Scientist: An arginine on one helix of the target, a RelE/ParE family toxin from a type II toxin-antitoxin system, sits amid the loops of our nanobody.

The target sequence is: MIKSFADRRTSAMFQGKTPKGTPADLVARTQRKLVMIDQATQLDDLRVPPSNSLEALKGDRSSQHSIRVNDQWRICFVWQDGDAHDVEFCDYH

The starting nanobody is: QVQLQESGGGLVQAGGSLRLSCATSTHSFRLFDFAWFRQAPGKEREFVAVLSYDGSRADYANSVKNRFTISRDNAKNTVYLQMNSLKPEDTAVYYCAAALYSDPATGIFNIINWGQGTQVTVSS

The two are predicted to dock like this:
Amino acid sequence: MIKSFADRRTSAMFQGKTPKGTPADLVARTQRKLVMIDQATQLDDLRVPPSNSLEALKGDRSSQHSIRVNDQWRICFVWQDGDAHDVEFCDYH
Amino acid sequence: QVQLQESGGGLVQAGGSLRLSCATSTHSFRLFDFAWFRQAPGKEREFVAVLSYDGSRADYANSVKNRFTISRDNAKNTVYLQMNSLKPEDTAVYYCAAALYSDPATGIFNIINWGQGTQVTVSS
Repeated sequence: MIKSFADRRTSAMFQGKTPKGTPADLVARTQRKLVMIDQATQLDDLRVPPSNSLEALKGDRSSQHSIRVNDQWRICFVWQDGDAHDVEFCDYH
Repeated sequence: QVQLQESGGGLVQAGGSLRLSCATSTHSFRLFDFAWFRQAPGKEREFVAVLSYDGSRADYANSVKNRFTISRDNAKNTVYLQMNSLKPEDTAVYYCAAALYSDPATGIFNIINWGQGTQVTVSS
């Protein structure tokens, strides 16, 4: 379950709002991925579909994981005790 | 949560047509792929049709290709299954399903909810 968001843009997209300057299709794809994160009870649930490309991040984000929205965008989050924290829509290309 | 309610089932003669509807109670209708499955007595639930969330792709079971058409009306939050040239072997309970991921080629679906089902009976 998602317990917190890192920013208002990500929270708004989870609620189905379209942030200014964000294509509607990208918002729809992002919201689908956020719902997947919210429904996950184990981190490994997010390995399906494989296009999520579930990844443990490195460096400054070494406590985080990500799944892909497209070639440019990811959702980053901290996974702790069956929950997702600090969920963030990230430009990561 | 996605709540799904099928309607439009009934008794029809072979060669006839029916249109099934699946009404949803969610403002998140546009997030989901929608699928139809069916289950005949004594058989496992089988895939019938799926339509992607953006409407760009539709897939069908081989047994229903060219006879059945899945569609969606985003304004009404409703999914349809138009069934033409019905055969006695199409007799089943038909279920609507909402999915976050659907791949009929591998049989892998992330179904988040099912409807209650609607009976279709095709008499000879």

What surrounds that arginine?

Colleague: Every structure here is computed and every binding outcome inferred from those structures, with nothing measured. Numbered sequentially along each chain, with no antibody scheme, it is the target's R32. The binder's D33 forms a salt bridge with it, Y53 lies against it, and L31 and L100 make backbone hydrogen bonds to it. The binder also reaches the target's Q31, V35, M36 and P49.

Scientist: The first candidate is Y53->R, replacing the CDR2 tyrosine that lies against the target's R32. Is it a tighter or a looser binder than its parent sequence, the best design so far?

Colleague: Looser, by prediction, and its placement becomes uncertain. Swapping an aromatic face for a positive charge beside another arginine probably introduces repulsion.

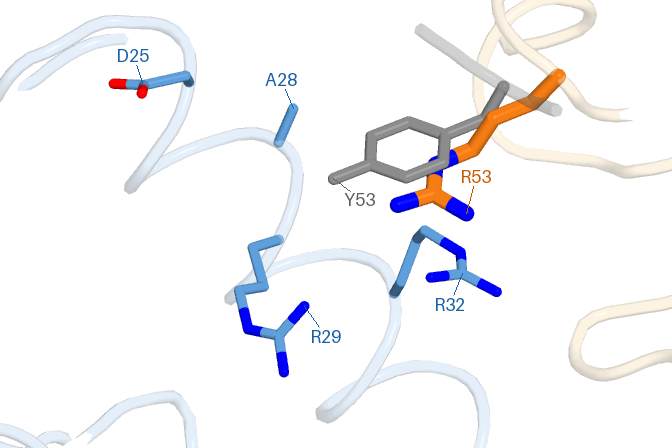
Y53->R near the target's A28, R29 and R32, with the old side chain gray, the new one orange and target residues blue. Throughout, dashed lines are the polar contacts of just the one model drawn; the text goes by what most predictions agree on, which may be fewer bonds.

Scientist: In CDR3, Y101 rests on the target's P49. Would Y101->F mature affinity?

Colleague: No, predicted affinity stays about flat, so tyrosine remains. Phenylalanine keeps the P49 contact, suggesting the hydroxyl adds little.

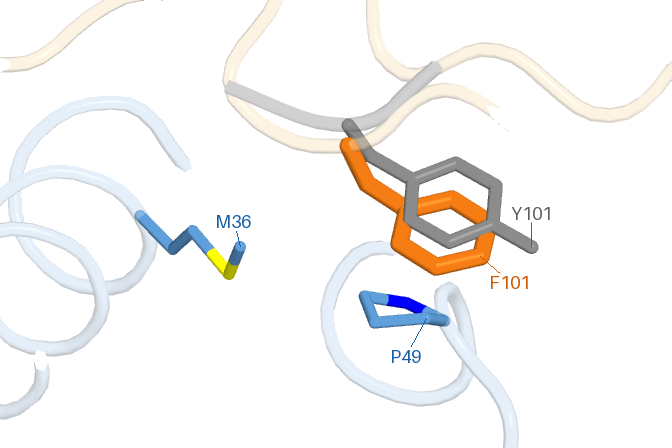
Y101->F beside the target's M36 and P49.

Scientist: L100, also in CDR3, touches the target's V35 and M36 and makes a backbone hydrogen bond to R32. Does L100->I improve affinity?

Colleague: Yes, predicted affinity improves, and this becomes the parent sequence. Isoleucine keeps those contacts and also presses against R32. Branching nearer the backbone may fit this stretch of helix better.

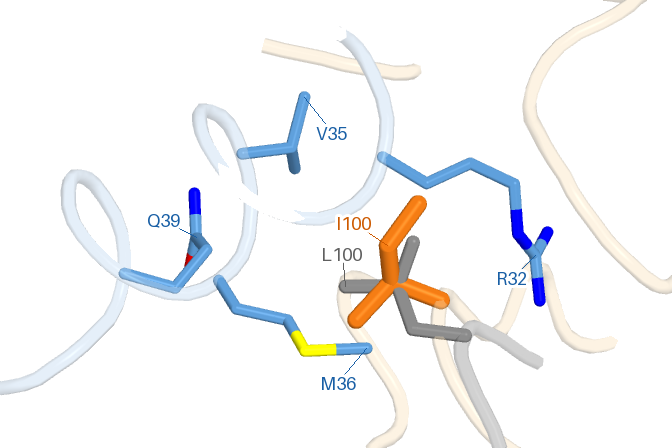
L100->I among the target's R32, V35, M36 and Q39.

Scientist: N110 in CDR3 has no lasting contact with the target. Is N110->F tighter or looser?

Colleague: Tighter in the prediction, so F110 joins I100 in the parent sequence. The ring settles against the target's M36 and Q39. Methionine is a good partner for aromatic rings, and covering it plausibly extends the hydrophobic interface.

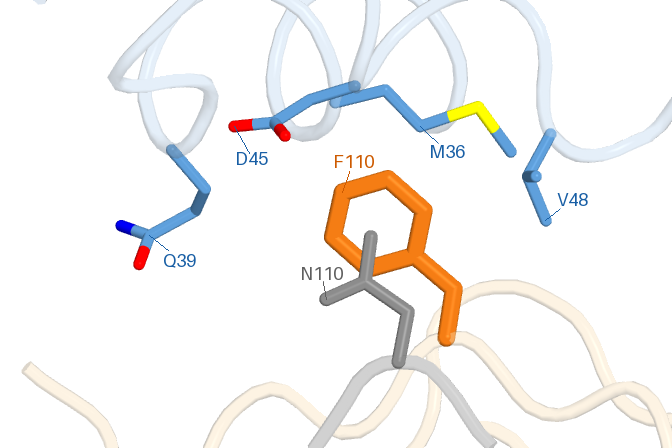
N110->F near the target's M36, Q39, D45 and V48.

Scientist: The binder's A99, in CDR3, only grazes the target's R32. Would A99->E be affinity-maturing?

Colleague: No, it sharply erodes predicted affinity, and no reliable binding arrangement emerges. An acid near arginine sounds attractive, but there may be no room to bury a longer, charged side chain here.

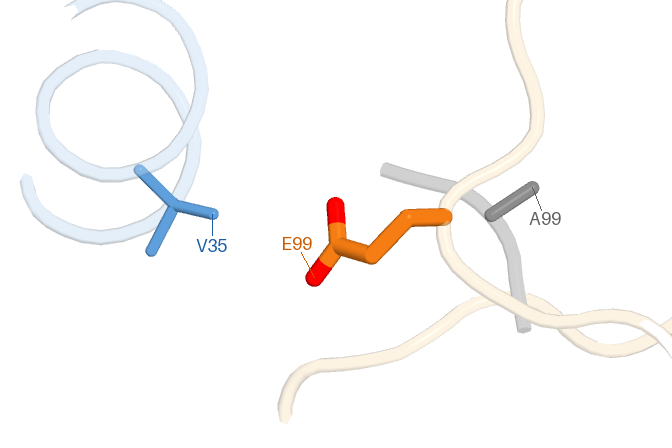
A99->E, laid onto the earlier design's pose, with the target's V35.

Scientist: Y101 still rests on the target's P49. Does Y101->F improve affinity now that I100 and F110 are present?

Colleague: No, predicted affinity is again steady, and tyrosine stays. Either ring meets P49, as fits proline's general liking for aromatic faces.

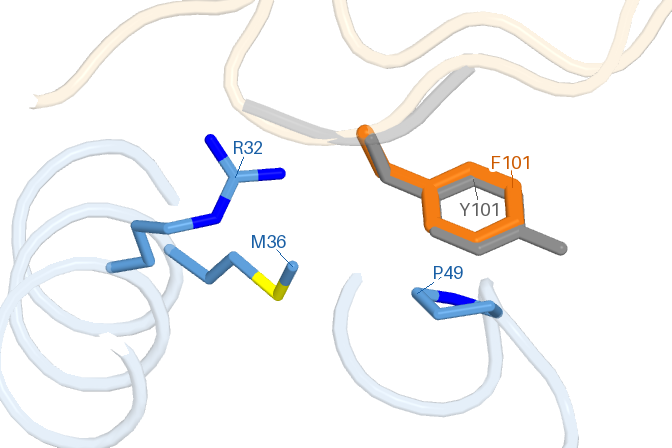
Y101->F with the target's R32, M36 and P49.

Scientist: I100 touches the target's R32, V35 and M36. Is I100->F tighter or looser?

Colleague: Much looser, as modelled, with no dependable placement on the target. Phenylalanine is hydrophobic too, so the likely trouble is a rigid ring too bulky for the space.

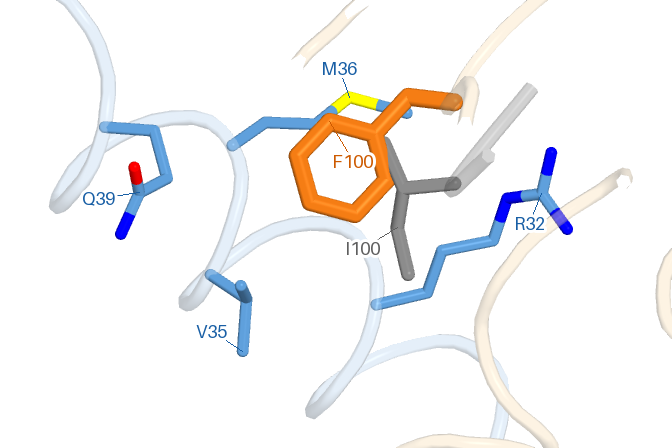
I100->F among the target's R32, V35, M36 and Q39.

Scientist: Back to Y53, lying against the target's R32. Would Y53->V mature affinity?

Colleague: No, it erodes predicted affinity. Valine hardly reaches R32, which also loses its salt bridge with the binder's D33 and its packing against L31. The tyrosine may hold the arginine in position for those partners.

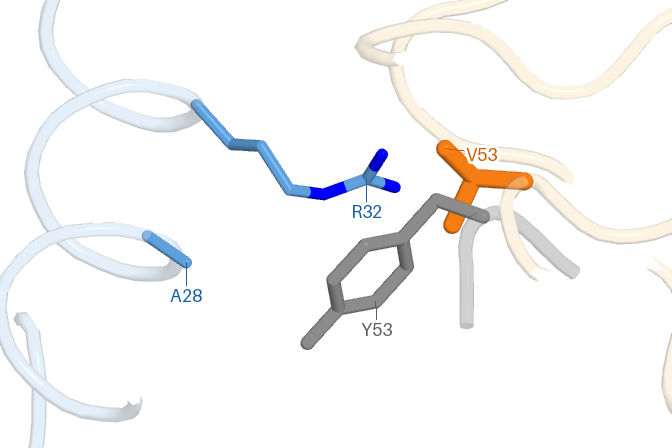
Y53->V beside the target's A28 and R32.

Scientist: The binder's R30, in CDR1, makes no consistent target contact. Does R30->S improve affinity?

Colleague: No, computed affinity is about the same, and arginine is retained. Serine doesn't engage the target either, so this position seems to lie outside the interface.

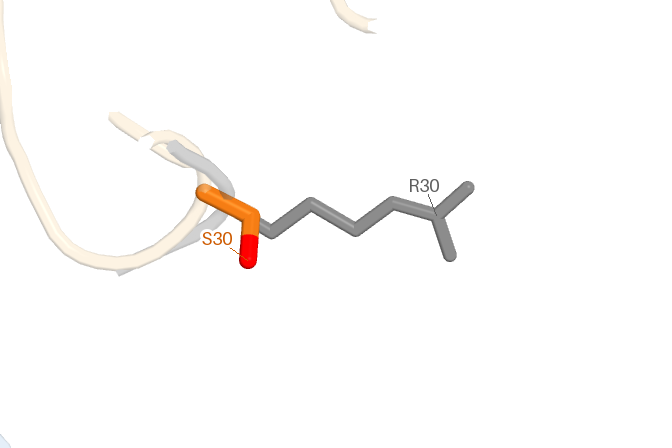
R30->S, with no target residue close enough to be drawn.

Scientist: Y101->D changes the residue on the target's P49 to an acid. Tighter or looser?

Colleague: Predicted to be far looser. Aspartate touches the target's M36 and P49 and forms a salt bridge with its K33, while the binder's Y53 gains a hydrogen bond to R32. But R32 loses the D33 salt bridge and the backbone hydrogen bonds with L31 and I100. The new interactions apparently cannot repay that disruption.

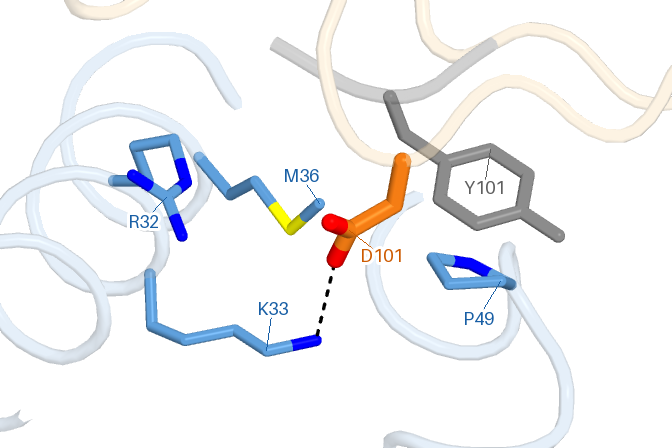
Y101->D with the target's R32, K33, M36 and P49.

Scientist: Would Y101->E, a longer acid in place of that same ring on P49, be affinity-maturing?

Colleague: No, predicted affinity erodes badly, and the binder's position is left in doubt. Both acids fare poorly where both rings serve, suggesting a preference for an uncharged aromatic surface.

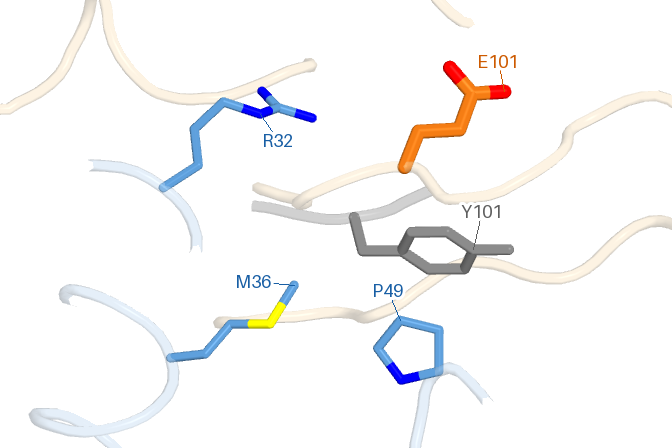
Y101->E with the target's R32, M36 and P49.

Scientist: The binder's L31, in CDR1, leans on the target's Q31 and R32, with a backbone hydrogen bond to the latter. Does L31->V improve affinity?

Colleague: No, modelled affinity drops. Valine keeps the hydrogen bond and the Q31 contact but no longer nestles against R32, probably because it is too short.

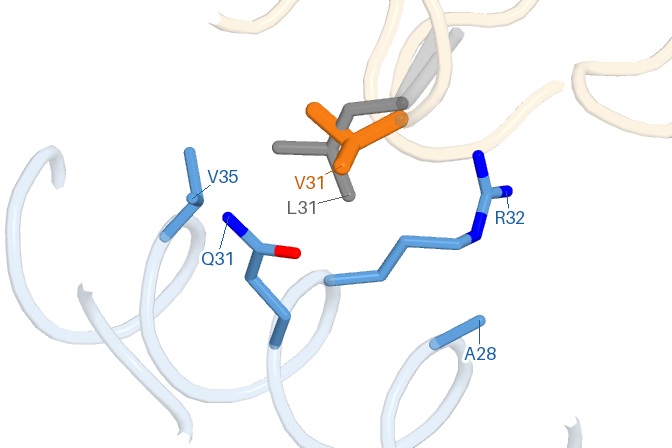
L31->V near the target's A28, Q31, R32 and V35.

Scientist: F110 covers the target's M36 and Q39. Is F110->P tighter or looser?

Colleague: Far looser in the prediction. Like the original asparagine, proline makes no lasting contact, which supports the value of the aromatic ring. Its constrained backbone may also distort CDR3.

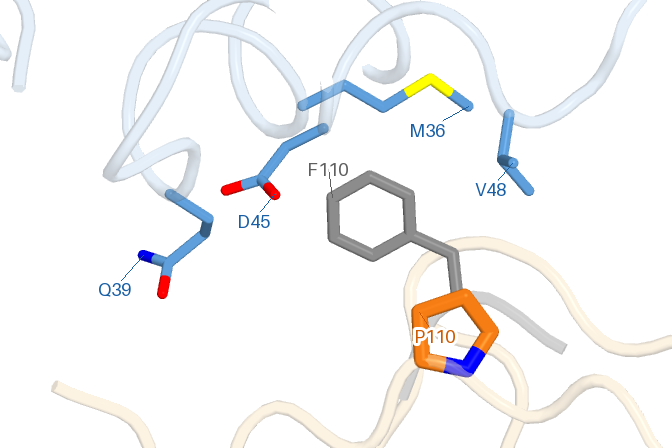
F110->P near the target's M36, Q39, D45 and V48.

Scientist: The binder's F32, in CDR1, just brushes the target's R32. Would F32->W mature affinity?

Colleague: No, it greatly erodes predicted affinity, leaving no trustworthy model of the complex. The contacts don't explain this, though a larger ring could disturb the loop between L31 and D33.

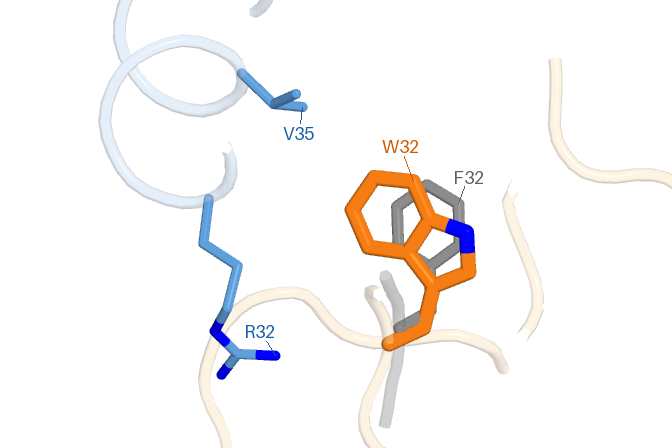
F32->W near the target's R32 and V35.

Scientist: I100 sits against the target's R32, V35 and M36, with its backbone hydrogen bond to R32. Does I100->V improve affinity?

Colleague: Yes, predicted affinity improves, and the parent sequence now carries V100 and F110. Valine preserves all those contacts, and the binder's I112 now meets V35. A smaller branched side chain may let CDR3 settle closer, consistent with valine beating isoleucine, isoleucine beating leucine, and phenylalanine faring badly.

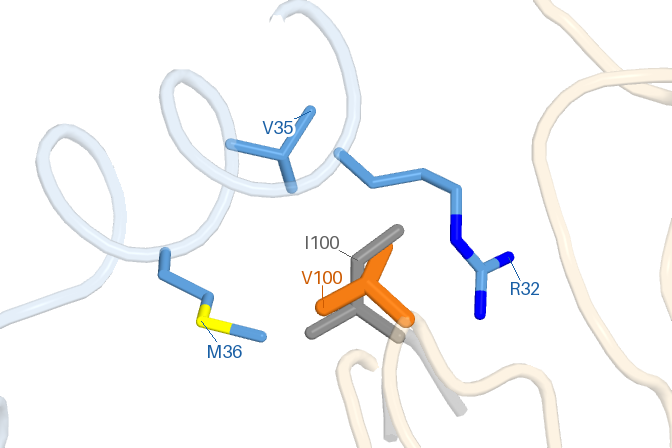
I100->V among the target's R32, V35 and M36.

Scientist: I108 in CDR3 skims the target's V48, P49 and P50. Is I108->N tighter or looser?

Colleague: Looser, by prediction. Asparagine makes no sustained contact with that loop region, so even light hydrophobic cover there seems useful.

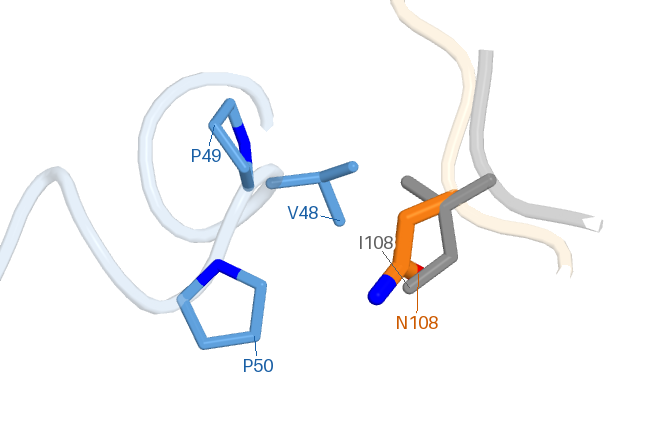
I108->N beside the target's V48, P49 and P50.

Scientist: Y53 still flanks the target's R32. Would Y53->V be affinity-maturing with V100 in place?

Colleague: No, and this time the predicted erosion is large. Valine again makes only glancing contact with R32, and the binder's I112 loses its hold on V35. The ring may help seat the whole binder.

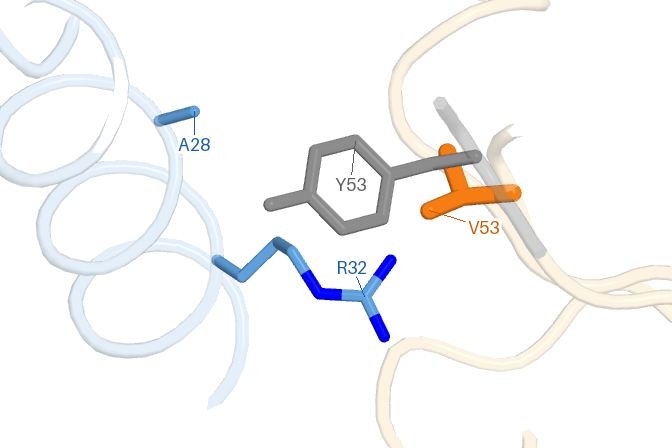
Y53->V with the target's A28 and R32.

Scientist: The binder's D33, in CDR1, forms the salt bridge with the target's R32. Does D33->S improve affinity?

Colleague: No, predicted affinity drops steeply. Serine has no stable target contact, and the backbone hydrogen bonds of L31 and V100 to R32 vanish too. The carboxylate probably both offsets the arginine's charge and orients it toward those backbones.

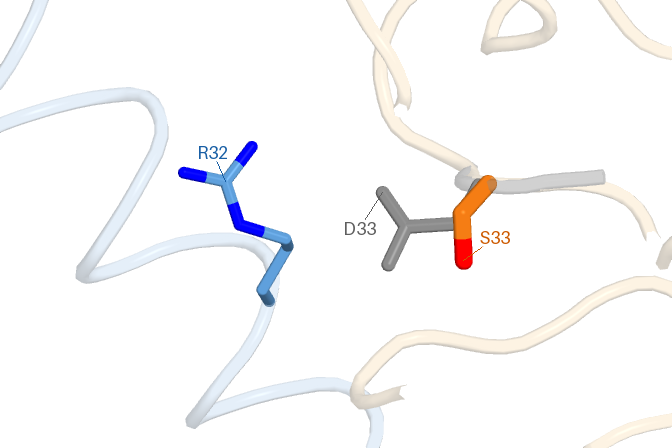
D33->S beside the target's R32.

Scientist: L31->K replaces the binder's leucine against the target's Q31 and R32. Tighter or looser?

Colleague: Much looser, as computed. Lysine keeps the backbone hydrogen bond and touches the target's V35, but gives up the packing on Q31 and R32. Like valine it leaves the arginine less covered, and it adds a like charge nearby, which may explain the larger penalty.

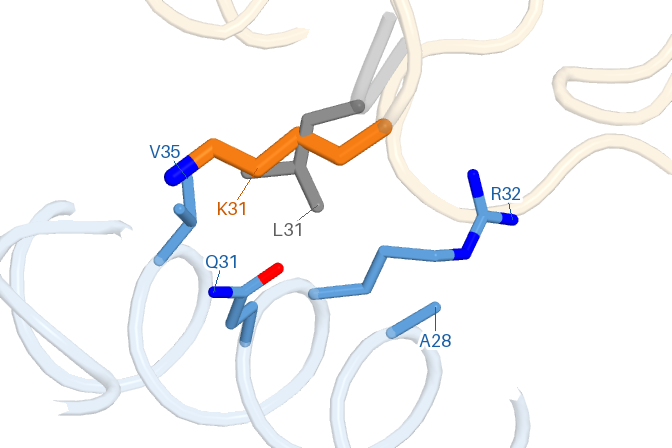
L31->K near the target's A28, Q31, R32 and V35.

Scientist: Which design comes out best overall?

Colleague: The one carrying L100->V, reached by way of isoleucine, and N110->F. It is predicted to bind far better than the start, with a confidently modelled interface.

Its sequence is: QVQLQESGGGLVQAGGSLRLSCATSTHSFRLFDFAWFRQAPGKEREFVAVLSYDGSRADYANSVKNRFTISRDNAKNTVYLQMNSLKPEDTAVYYCAAAVYSDPATGIFFIINWGQGTQVTVSS

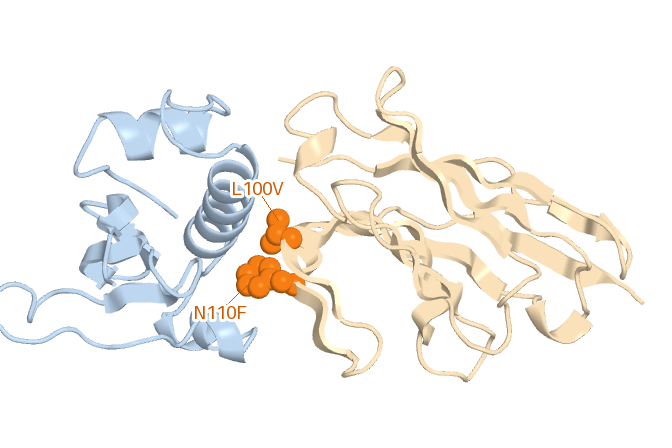
The whole final complex, with the target pale blue, the binder pale orange and side chains that differ from the start as orange spheres.

Scientist: So what does this target want from a binder?

Colleague: The predictions favor enclosing the target's R32 with an acid at binder position 33, an aromatic ring at 53, leucine at 31, and backbone hydrogen bonds from 31 and 100. Beside it, they favor hydrophobic cover: a small branched residue at 100 against the target's V35 and M36, phenylalanine at 110 on M36, and isoleucine at 112 against V35 and Q39. The target's P49 suits tyrosine or phenylalanine at 101, with a hydrophobic residue nearby at 108.

They disfavor positive charge at binder positions 31 and 53, shorter side chains at either, acids at 99 and 101, bulkier residues at 32 and 100, and proline at 110. Above all, they favor keeping the network around R32 intact, even when a mutation offers a new salt bridge elsewhere.